The target was a DUF4426 domain-containing protein from the marine bacterium *Idiomarina*, a member of a family named for having no assigned function. The binder was a nanobody of 112 residues, and both chains were numbered sequentially from the first residue shown.

Target sequence: MLKSTLFALSVAFVAVFSSATYAEQKQTLGNWDVHYSAFTSTFLAPKVAATYGITRSASKGVLNISVLDKNTQAPQELEVTGQVVNPLGQIQSLEFQKITEAEAVYYITQFDYTNAETLRFTINIGDEQTLKFNQEFWLND

Starting nanobody: EVQLVESGGGLVQAGGSLRLSCVASGINLGPYAMAWYRQPPGNERDWVATIAGSRTKYADSVKGRFTVSRDNAKNTLYLQMNSLEPEDTATYYCWDQFFGIWGQGTLVTVSS

Folding the sequences together gives this model.
Amino acid sequence: MLKSTLFALSVAFVAVFSSATYAEQKQTLGNWDVHYSAFTSTFLAPKVAATYGITRSASKGVLNISVLDKNTQAPQELEVTGQVVNPLGQIQSLEFQKITEAEAVYYITQFDYTNAETLRFTINIGDEQTLKFNQEFWLND
Amino acid sequence: EVQLVESGGGLVQAGGSLRLSCVASGINLGPYAMAWYRQPPGNERDWVATIAGSRTKYADSVKGRFTVSRDNAKNTLYLQMNSLEPEDTATYYCWDQFFGIWGQGTLVTVSS
Repeated sequence: MLKSTLFALSVAFVAVFSSATYAEQKQTLGNWDVHYSAFTSTFLAPKVAATYGITRSASKGVLNISVLDKNTQAPQELEVTGQVVNPLGQIQSLEFQKITEAEAVYYITQFDYTNAETLRFTINIGDEQTLKFNQEFWLND
Repeated sequence: EVQLVESGGGLVQAGGSLRLSCVASGINLGPYAMAWYRQPPGNERDWVATIAGSRTKYADSVKGRFTVSRDNAKNTLYLQMNSLEPEDTATYYCWDQFFGIWGQGTLVTVSS
């Protein structure tokens, strides 16, 4: 009598800390260390925001994506696209601007949020990798 | 909150060596252009060295004596300072280009 193969479904629960401090801002996806930081636009110094063409506002956030080769730590230039979805299911498509500074490579975009809003991000990195994370935003942050 | 904290400053004789550290919290420093600056007593803050990706650049006054490096696993930026001269006396600051954030500084005093 043949016995059925047991599939053990392991659910790895990655705890995402949504406090004002960031315990982790990196996911390793395939060959890439994908660094990401989502924050209120007023966190950037006015000169930095002006340099990147960022509007500083209590209701506008910034998402920065930087991709490094996981072994060499060399910056990578890849296609970066994405969207953010609010709790009402409303979608904002993210249009990233690429910025190169002395070989650092940043992909920067802005998005809108309201008070106490948990946003769900889906970011495509190159052809095969997807970064997903949630973050809560407050108008007085 | 993004913070940069320098350490490793102190008193050293001319010709000596020190290694400064800058520990980042709130971000991983690896993807960002990072720099060391220094402020001699009574003077303006001067650029010392920059690291971005694999590229490093140095002020002429420190070339061949100072080396900037980083360890992404420890989230730490370093400045190795060799052949120190009294003119290297300053408060040394770590700087993140993307966020525009400075550390609090660490004092280096080079005695003649």

Every structure and every binding effect below came from computation; nothing was measured at the bench.

The site on the target mixed greasy and polar ground. Phe39, Phe43, Tyr52, Tyr106 and Ile108 made an aromatic and aliphatic patch, with Glu24, His35, Glu101 and Glu103 among the polar residues around it. In the starting model, the nanobody's third loop (CDR3) put Phe98 against Phe39, Tyr52, Asn64, Tyr106 and Ile108, and Phe99 against Phe39, Phe43 and Leu44. Gln97 lay against Glu101. In the second loop (CDR2), Arg55 formed a salt bridge with Glu103. The first loop (CDR1) covered His35 and Tyr106 with Asn28, Pro31 and Tyr32, and the backbone of Ala33 hydrogen-bonded to Tyr106.

The first variant carried Lys57Asn, in CDR2. Upon this swap, the complex with the target was predicted to form more readily, so the variant became the working design. Neither the old lysine nor the new asparagine had a lasting contact with the target. The model did show changes in CDR1, where Gly26 gained a backbone-to-backbone hydrogen bond with Glu24 and Tyr32 came to rest against Glu24. Nothing in the contacts of residue 57 itself explained the gain.

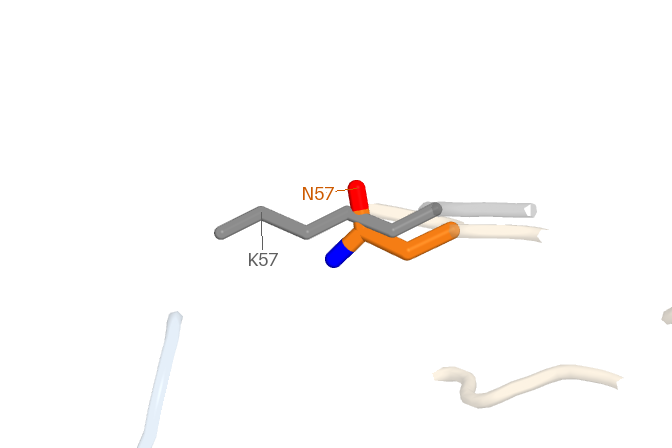
Lys57Asn, with the old side chain in gray and the new one in orange; no target residue is close enough to be drawn. The close-ups each come from a single predicted structure, whose polar contacts are dashed; only those that persist from model to model count as bonds in the text.

Next came Gly30Asn, in CDR1. The predicted effect of this swap on binding was strongly detrimental, and the working design stayed as it was. Gly30 had only grazed the target's Leu68, whereas Asn30 hydrogen-bonded to Gln73. Phe98 also reached Leu44, and the backbone of Phe99 bonded to that of Ala45. Against this, the backbone hydrogen bonds from Gly26 and Asn28 to Glu24 disappeared, as did the contact between Pro31 and Leu68. A side chain at position 30 may have cost the loop more than its new bond returned.

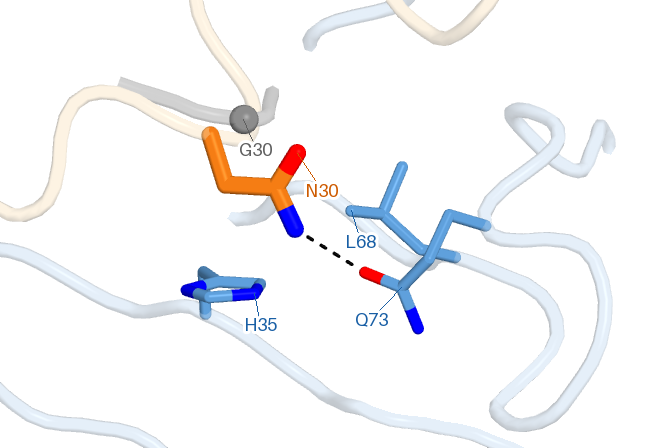
Gly30Asn, shown with the target's His35, Leu68 and Gln73.

The following variant had Ser54Asp, in CDR2. Ser54Asp on the target: a probable and severe impairment, by the computed ranking, so it was not carried forward. In the working design, Ser54 hydrogen-bonded to Glu103 through both its backbone and its side chain. With aspartate there, the model could not settle on a reliable placement of the binder. The likely reason is charge, since aspartate would set a second negative group beside that of Glu103.

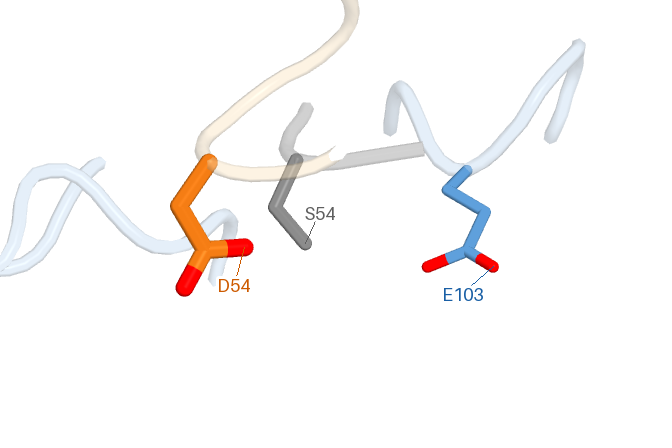
Ser54Asp, shown with the target's Glu103.

Ala52Phe, also in CDR2, was tried next. Relative to the working design, this swap was predicted to weaken the association with the target greatly, and it was dropped. Ala52 had sat lightly over the stretch from Glu101 to Ala104. Phe52 made much broader contact, with Ser66, Leu68, Ala104 and Tyr106, and Arg55 moved against Pro75. The binder shifted on the target, however, and CDR1 lost its backbone bonds to Glu24 and Asn28's contact with His35. Phenylalanine was probably too bulky to be taken in without displacing the rest.

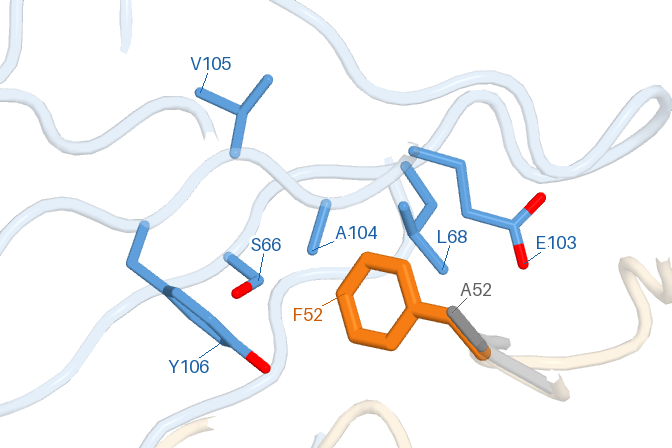
Ala52Phe, with the old binder laid onto the new pose, shown with the target's Ser66, Leu68, Glu103, Ala104, Val105 and Tyr106.

The next swap was Gly100Arg, in CDR3. With it in place, the complex was expected to be less stable, and the working design was kept. Gly100 had scarcely met Val48. Arg100 lay along Val48 and formed a salt bridge with Glu101, and nearby Phe98 gained a backbone hydrogen bond to Tyr52. The pose moved here too, and the same CDR1 contacts with Glu24 and His35 were lost, although Asn28 found Gln25 and Tyr32 found Asn64. The new salt bridge apparently did not repay the disturbance caused by a large side chain.

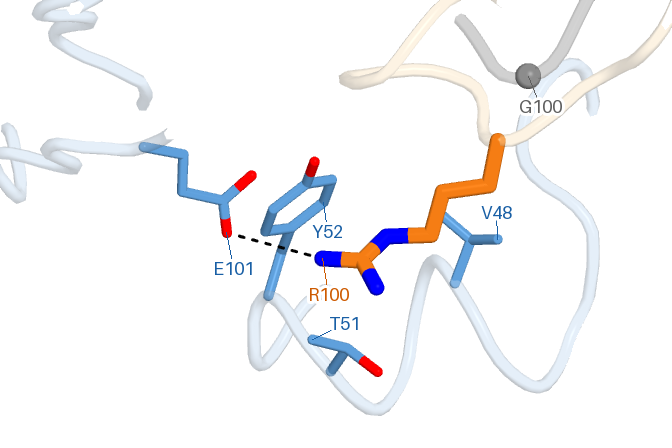
Gly100Arg, shown with the target's Val48, Thr51, Tyr52 and Glu101.

Asn28Ile, in CDR1, followed. Upon this swap, the complex was predicted to form far less readily, and the variant was set aside. Asn28 had hydrogen-bonded to Glu24 through both backbone and side chain while resting on His35. The isoleucine variant had no dependable modelled pose, so its contacts could not be read. Isoleucine's side chain cannot hydrogen-bond, which probably left the polar Glu24 without its partner.

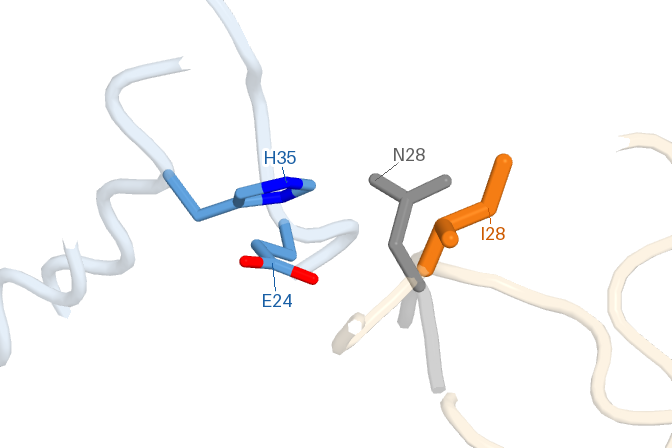
Asn28Ile, with the variant laid onto the earlier design's pose, shown with the target's Glu24 and His35.

In CDR3, Phe98Tyr was the next variant. The computed effect of this swap on binding was heavily detrimental, and Phe98 remained. That phenylalanine filled the middle of the greasy patch, touching Phe39, Tyr52, Asn64, Tyr106 and Ile108. Tyrosine adds only a hydroxyl, yet the model no longer placed the binder with any certainty. The extra polar group was probably poorly suited to such largely hydrophobic surroundings.

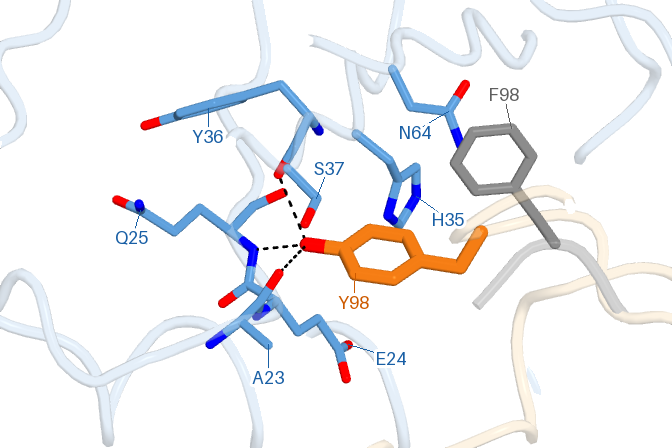
Phe98Tyr, shown with the target's Ala23, Glu24, Gln25, His35, Tyr36, Ser37 and Asn64.

Arg55Lys, in CDR2, came next. Arg55Lys on the target: a probable improvement, according to the model, and it joined Lys57Asn in the working design. Arg55 had rested on Glu103 and hydrogen-bonded to it through its backbone. Lys55 kept the contact with Glu103, but the backbone bond was no longer seen. Lysine preserves the positive charge facing an acidic residue, which fits its being tolerated. Why it ranked above arginine is not evident from the contacts.

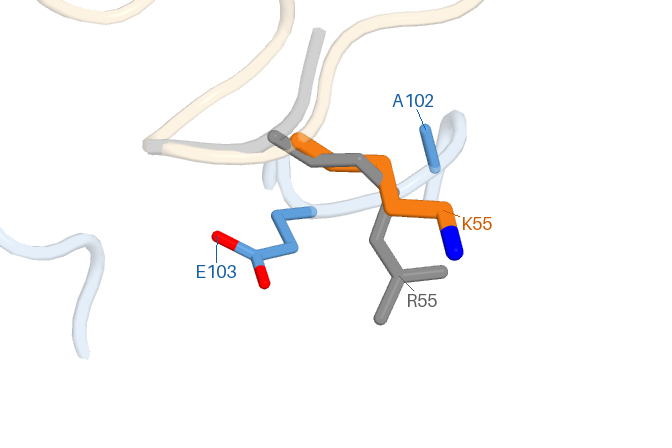
Arg55Lys, shown with the target's Ala102 and Glu103.

Gln97Phe, in CDR3, was then tried. Relative to the working design, this swap was predicted to weaken the association with the target by a wide margin, so Gln97 stayed. The glutamine had lain against Glu101 and hydrogen-bonded to it. With phenylalanine, no pose emerged that could be relied on. The probable fault is that an aromatic hydrocarbon side chain cannot offer Glu101 a hydrogen bond.

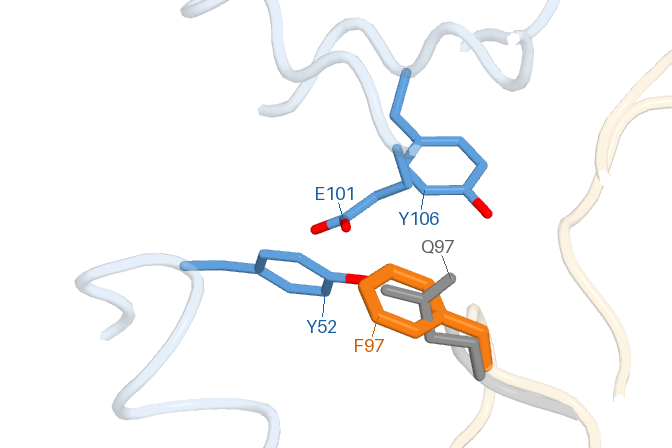
Gln97Phe, with the variant laid onto the earlier design's pose, shown with the target's Tyr52, Glu101 and Tyr106.

Position 52 was revisited with Ala52Glu. With this swap, the complex was expected to be much less stable, and alanine was retained. Ala52 still made only light contact with the target's residues 101 to 104, a stretch that includes Glu101 and Glu103. The glutamate variant gave no pose clear enough to interpret. Repulsion between like charges is the likely cause, as the new acid would enter an already acidic neighborhood.

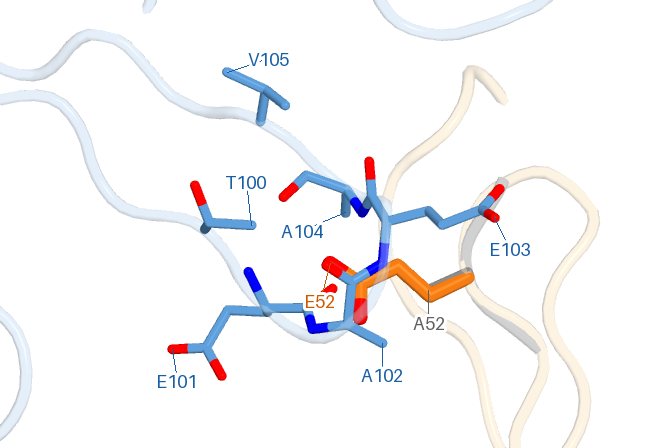
Ala52Glu, with the variant laid onto the earlier design's pose, shown with the target's Thr100, Glu101, Ala102, Glu103, Ala104 and Val105.

Tyr32His, in CDR1, was next. Upon this swap, the complex was predicted to form more readily, and histidine entered the working design. Tyr32 had rested on Glu24 and Tyr106; His32 gave up both of those contacts for a hydrogen bond to Glu24. Around it, Asn28's side-chain bond moved from Glu24 to His35, Ala52 settled against Glu103, and the backbone of Phe98 bonded to Tyr52. Ile27 lost its contact with Glu24. A polar ring able to hydrogen-bond with the acid may have suited this spot better than a larger phenol.

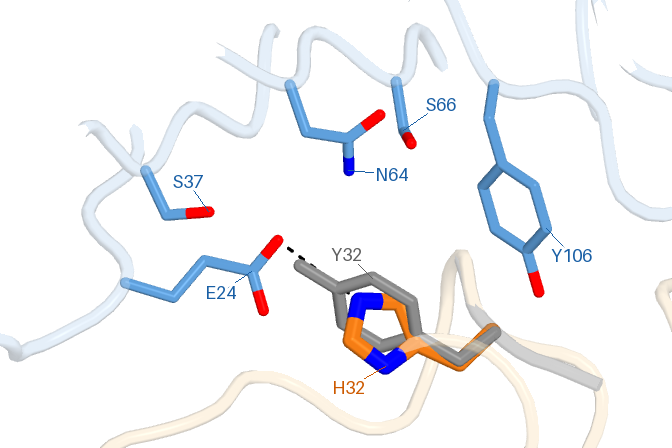
Tyr32His, shown with the target's Glu24, Ser37, Asn64, Ser66 and Tyr106.

Asn28Lys returned to position 28. The predicted effect of the swap on binding was severely detrimental, and asparagine was kept. By now Asn28 touched both Glu24 and His35, with its backbone bonded to Glu24 and its side chain to His35. The lysine variant could not be placed with assurance. Opposite charge near Glu24 was evidently not enough in the model, perhaps because lysine is much longer than the compact asparagine.

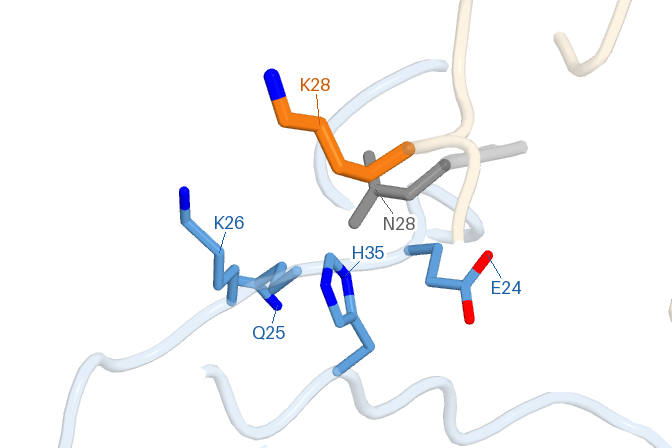
Asn28Lys, with the variant laid onto the earlier design's pose, shown with the target's Glu24, Gln25, Lys26 and His35.

Gly30Arg, again in CDR1, followed. Gly30Arg on the target: a probable and marked impairment, by computation, so glycine remained. As before, Gly30 made only passing contact with Leu68. Arginine at this position left the model without a trustworthy pose. Its size is the likeliest problem, given that the smaller asparagine had also fared badly here.

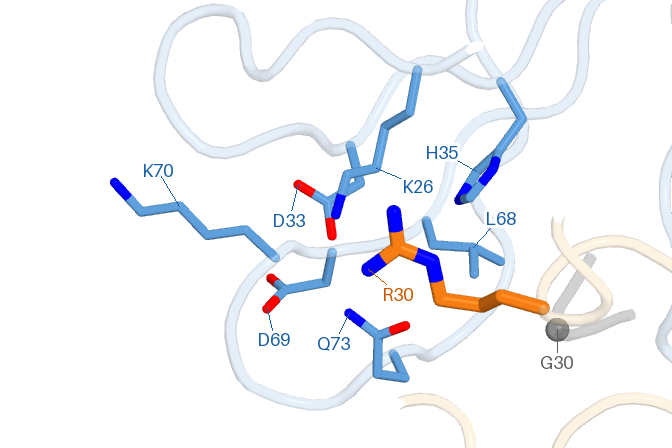
Gly30Arg, shown with the variant laid onto the earlier design's pose and the target's Lys26, Asp33, His35, Leu68, Asp69, Lys70 and Gln73.

Phe99Tyr, in CDR3, was another variant. Relative to the working design, this swap was predicted to weaken the association with the target, and it was not adopted. Phe99 had lain against Phe39 and Phe43. Tyr99 held both contacts and added a hydrogen bond to Ser37, so the contact list alone would not have foretold the result. One possibility is that the added hydroxyl was costly to bury beside two phenylalanines.

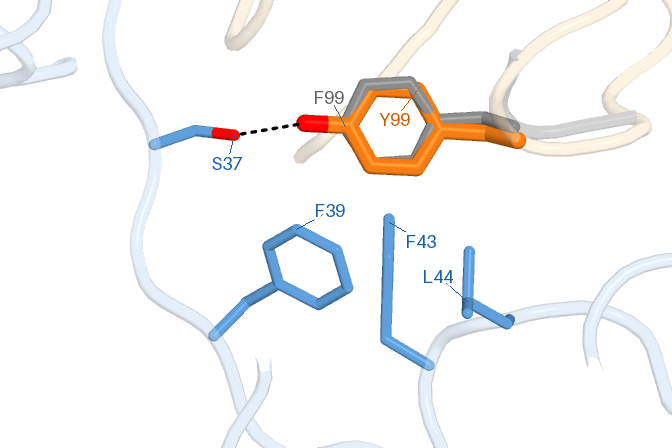
Phe99Tyr, shown with the target's Ser37, Phe39, Phe43 and Leu44.

Gly53Asn, in CDR2, was then modelled. With this swap, the complex was expected to be far less stable, and Gly53 was kept. The glycine had just brushed Pro75 and Glu103. Asn53 used its side chain to hydrogen-bond to the backbone of Glu103, and Gln97 regained a bond to Glu101. In exchange, neighboring Ser54 lost both its hydrogen bonds to Glu103, and Asn72 lost its bond to Gln73. The new side chain probably crowded out better-placed neighbors.

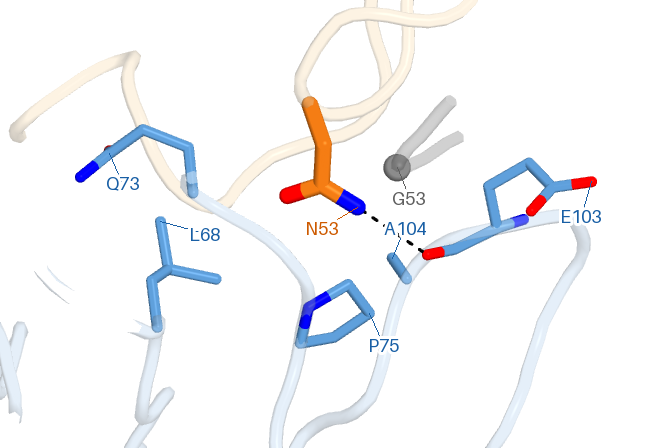
Gly53Asn, shown with the target's Leu68, Gln73, Pro75, Glu103 and Ala104.

The best design overall therefore carried Lys57Asn, Arg55Lys and Tyr32His, and was predicted to bind far better than the starting nanobody.

Best design: EVQLVESGGGLVQAGGSLRLSCVASGINLGPHAMAWYRQPPGNERDWVATIAGSKTNYADSVKGRFTVSRDNAKNTLYLQMNSLEPEDTATYYCWDQFFGIWGQGTLVTVSS

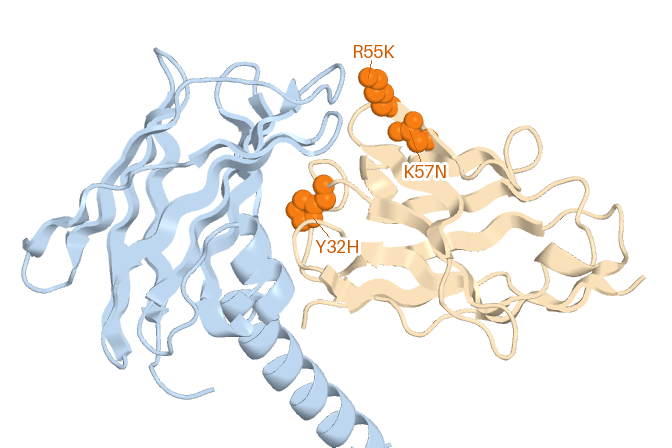
The whole final complex, with the target in pale blue, the binder in pale orange, and the side chains that differ from the start as orange spheres.

Taken together, the predictions favored a binder with a greasy center and a polar rim. Phe98 and Phe99 carried the center against Phe39, Phe43, Tyr52, Tyr106 and Ile108, and both were best left as plain phenylalanine, since a tyrosine hydroxyl was penalized at either position. At the rim, Gln97 did better than phenylalanine near Glu101, and Asn28 did better than either isoleucine or lysine beside Glu24 and His35. Histidine was favored over tyrosine at position 32, facing Glu24. Near Glu103, the model preferred Ser54 to an acid and Lys55 to arginine, though both basic residues kept a positive charge there. Small residues were favored at 30, 52, 53 and 100, where every larger side chain tried ranked lower, even when it made new contacts. Asparagine at 57 helped for reasons the contacts did not show. What to avoid, on this evidence, is added negative charge near Glu101 and Glu103, polar groups in the aromatic patch, and bulk where the loops run close to the target.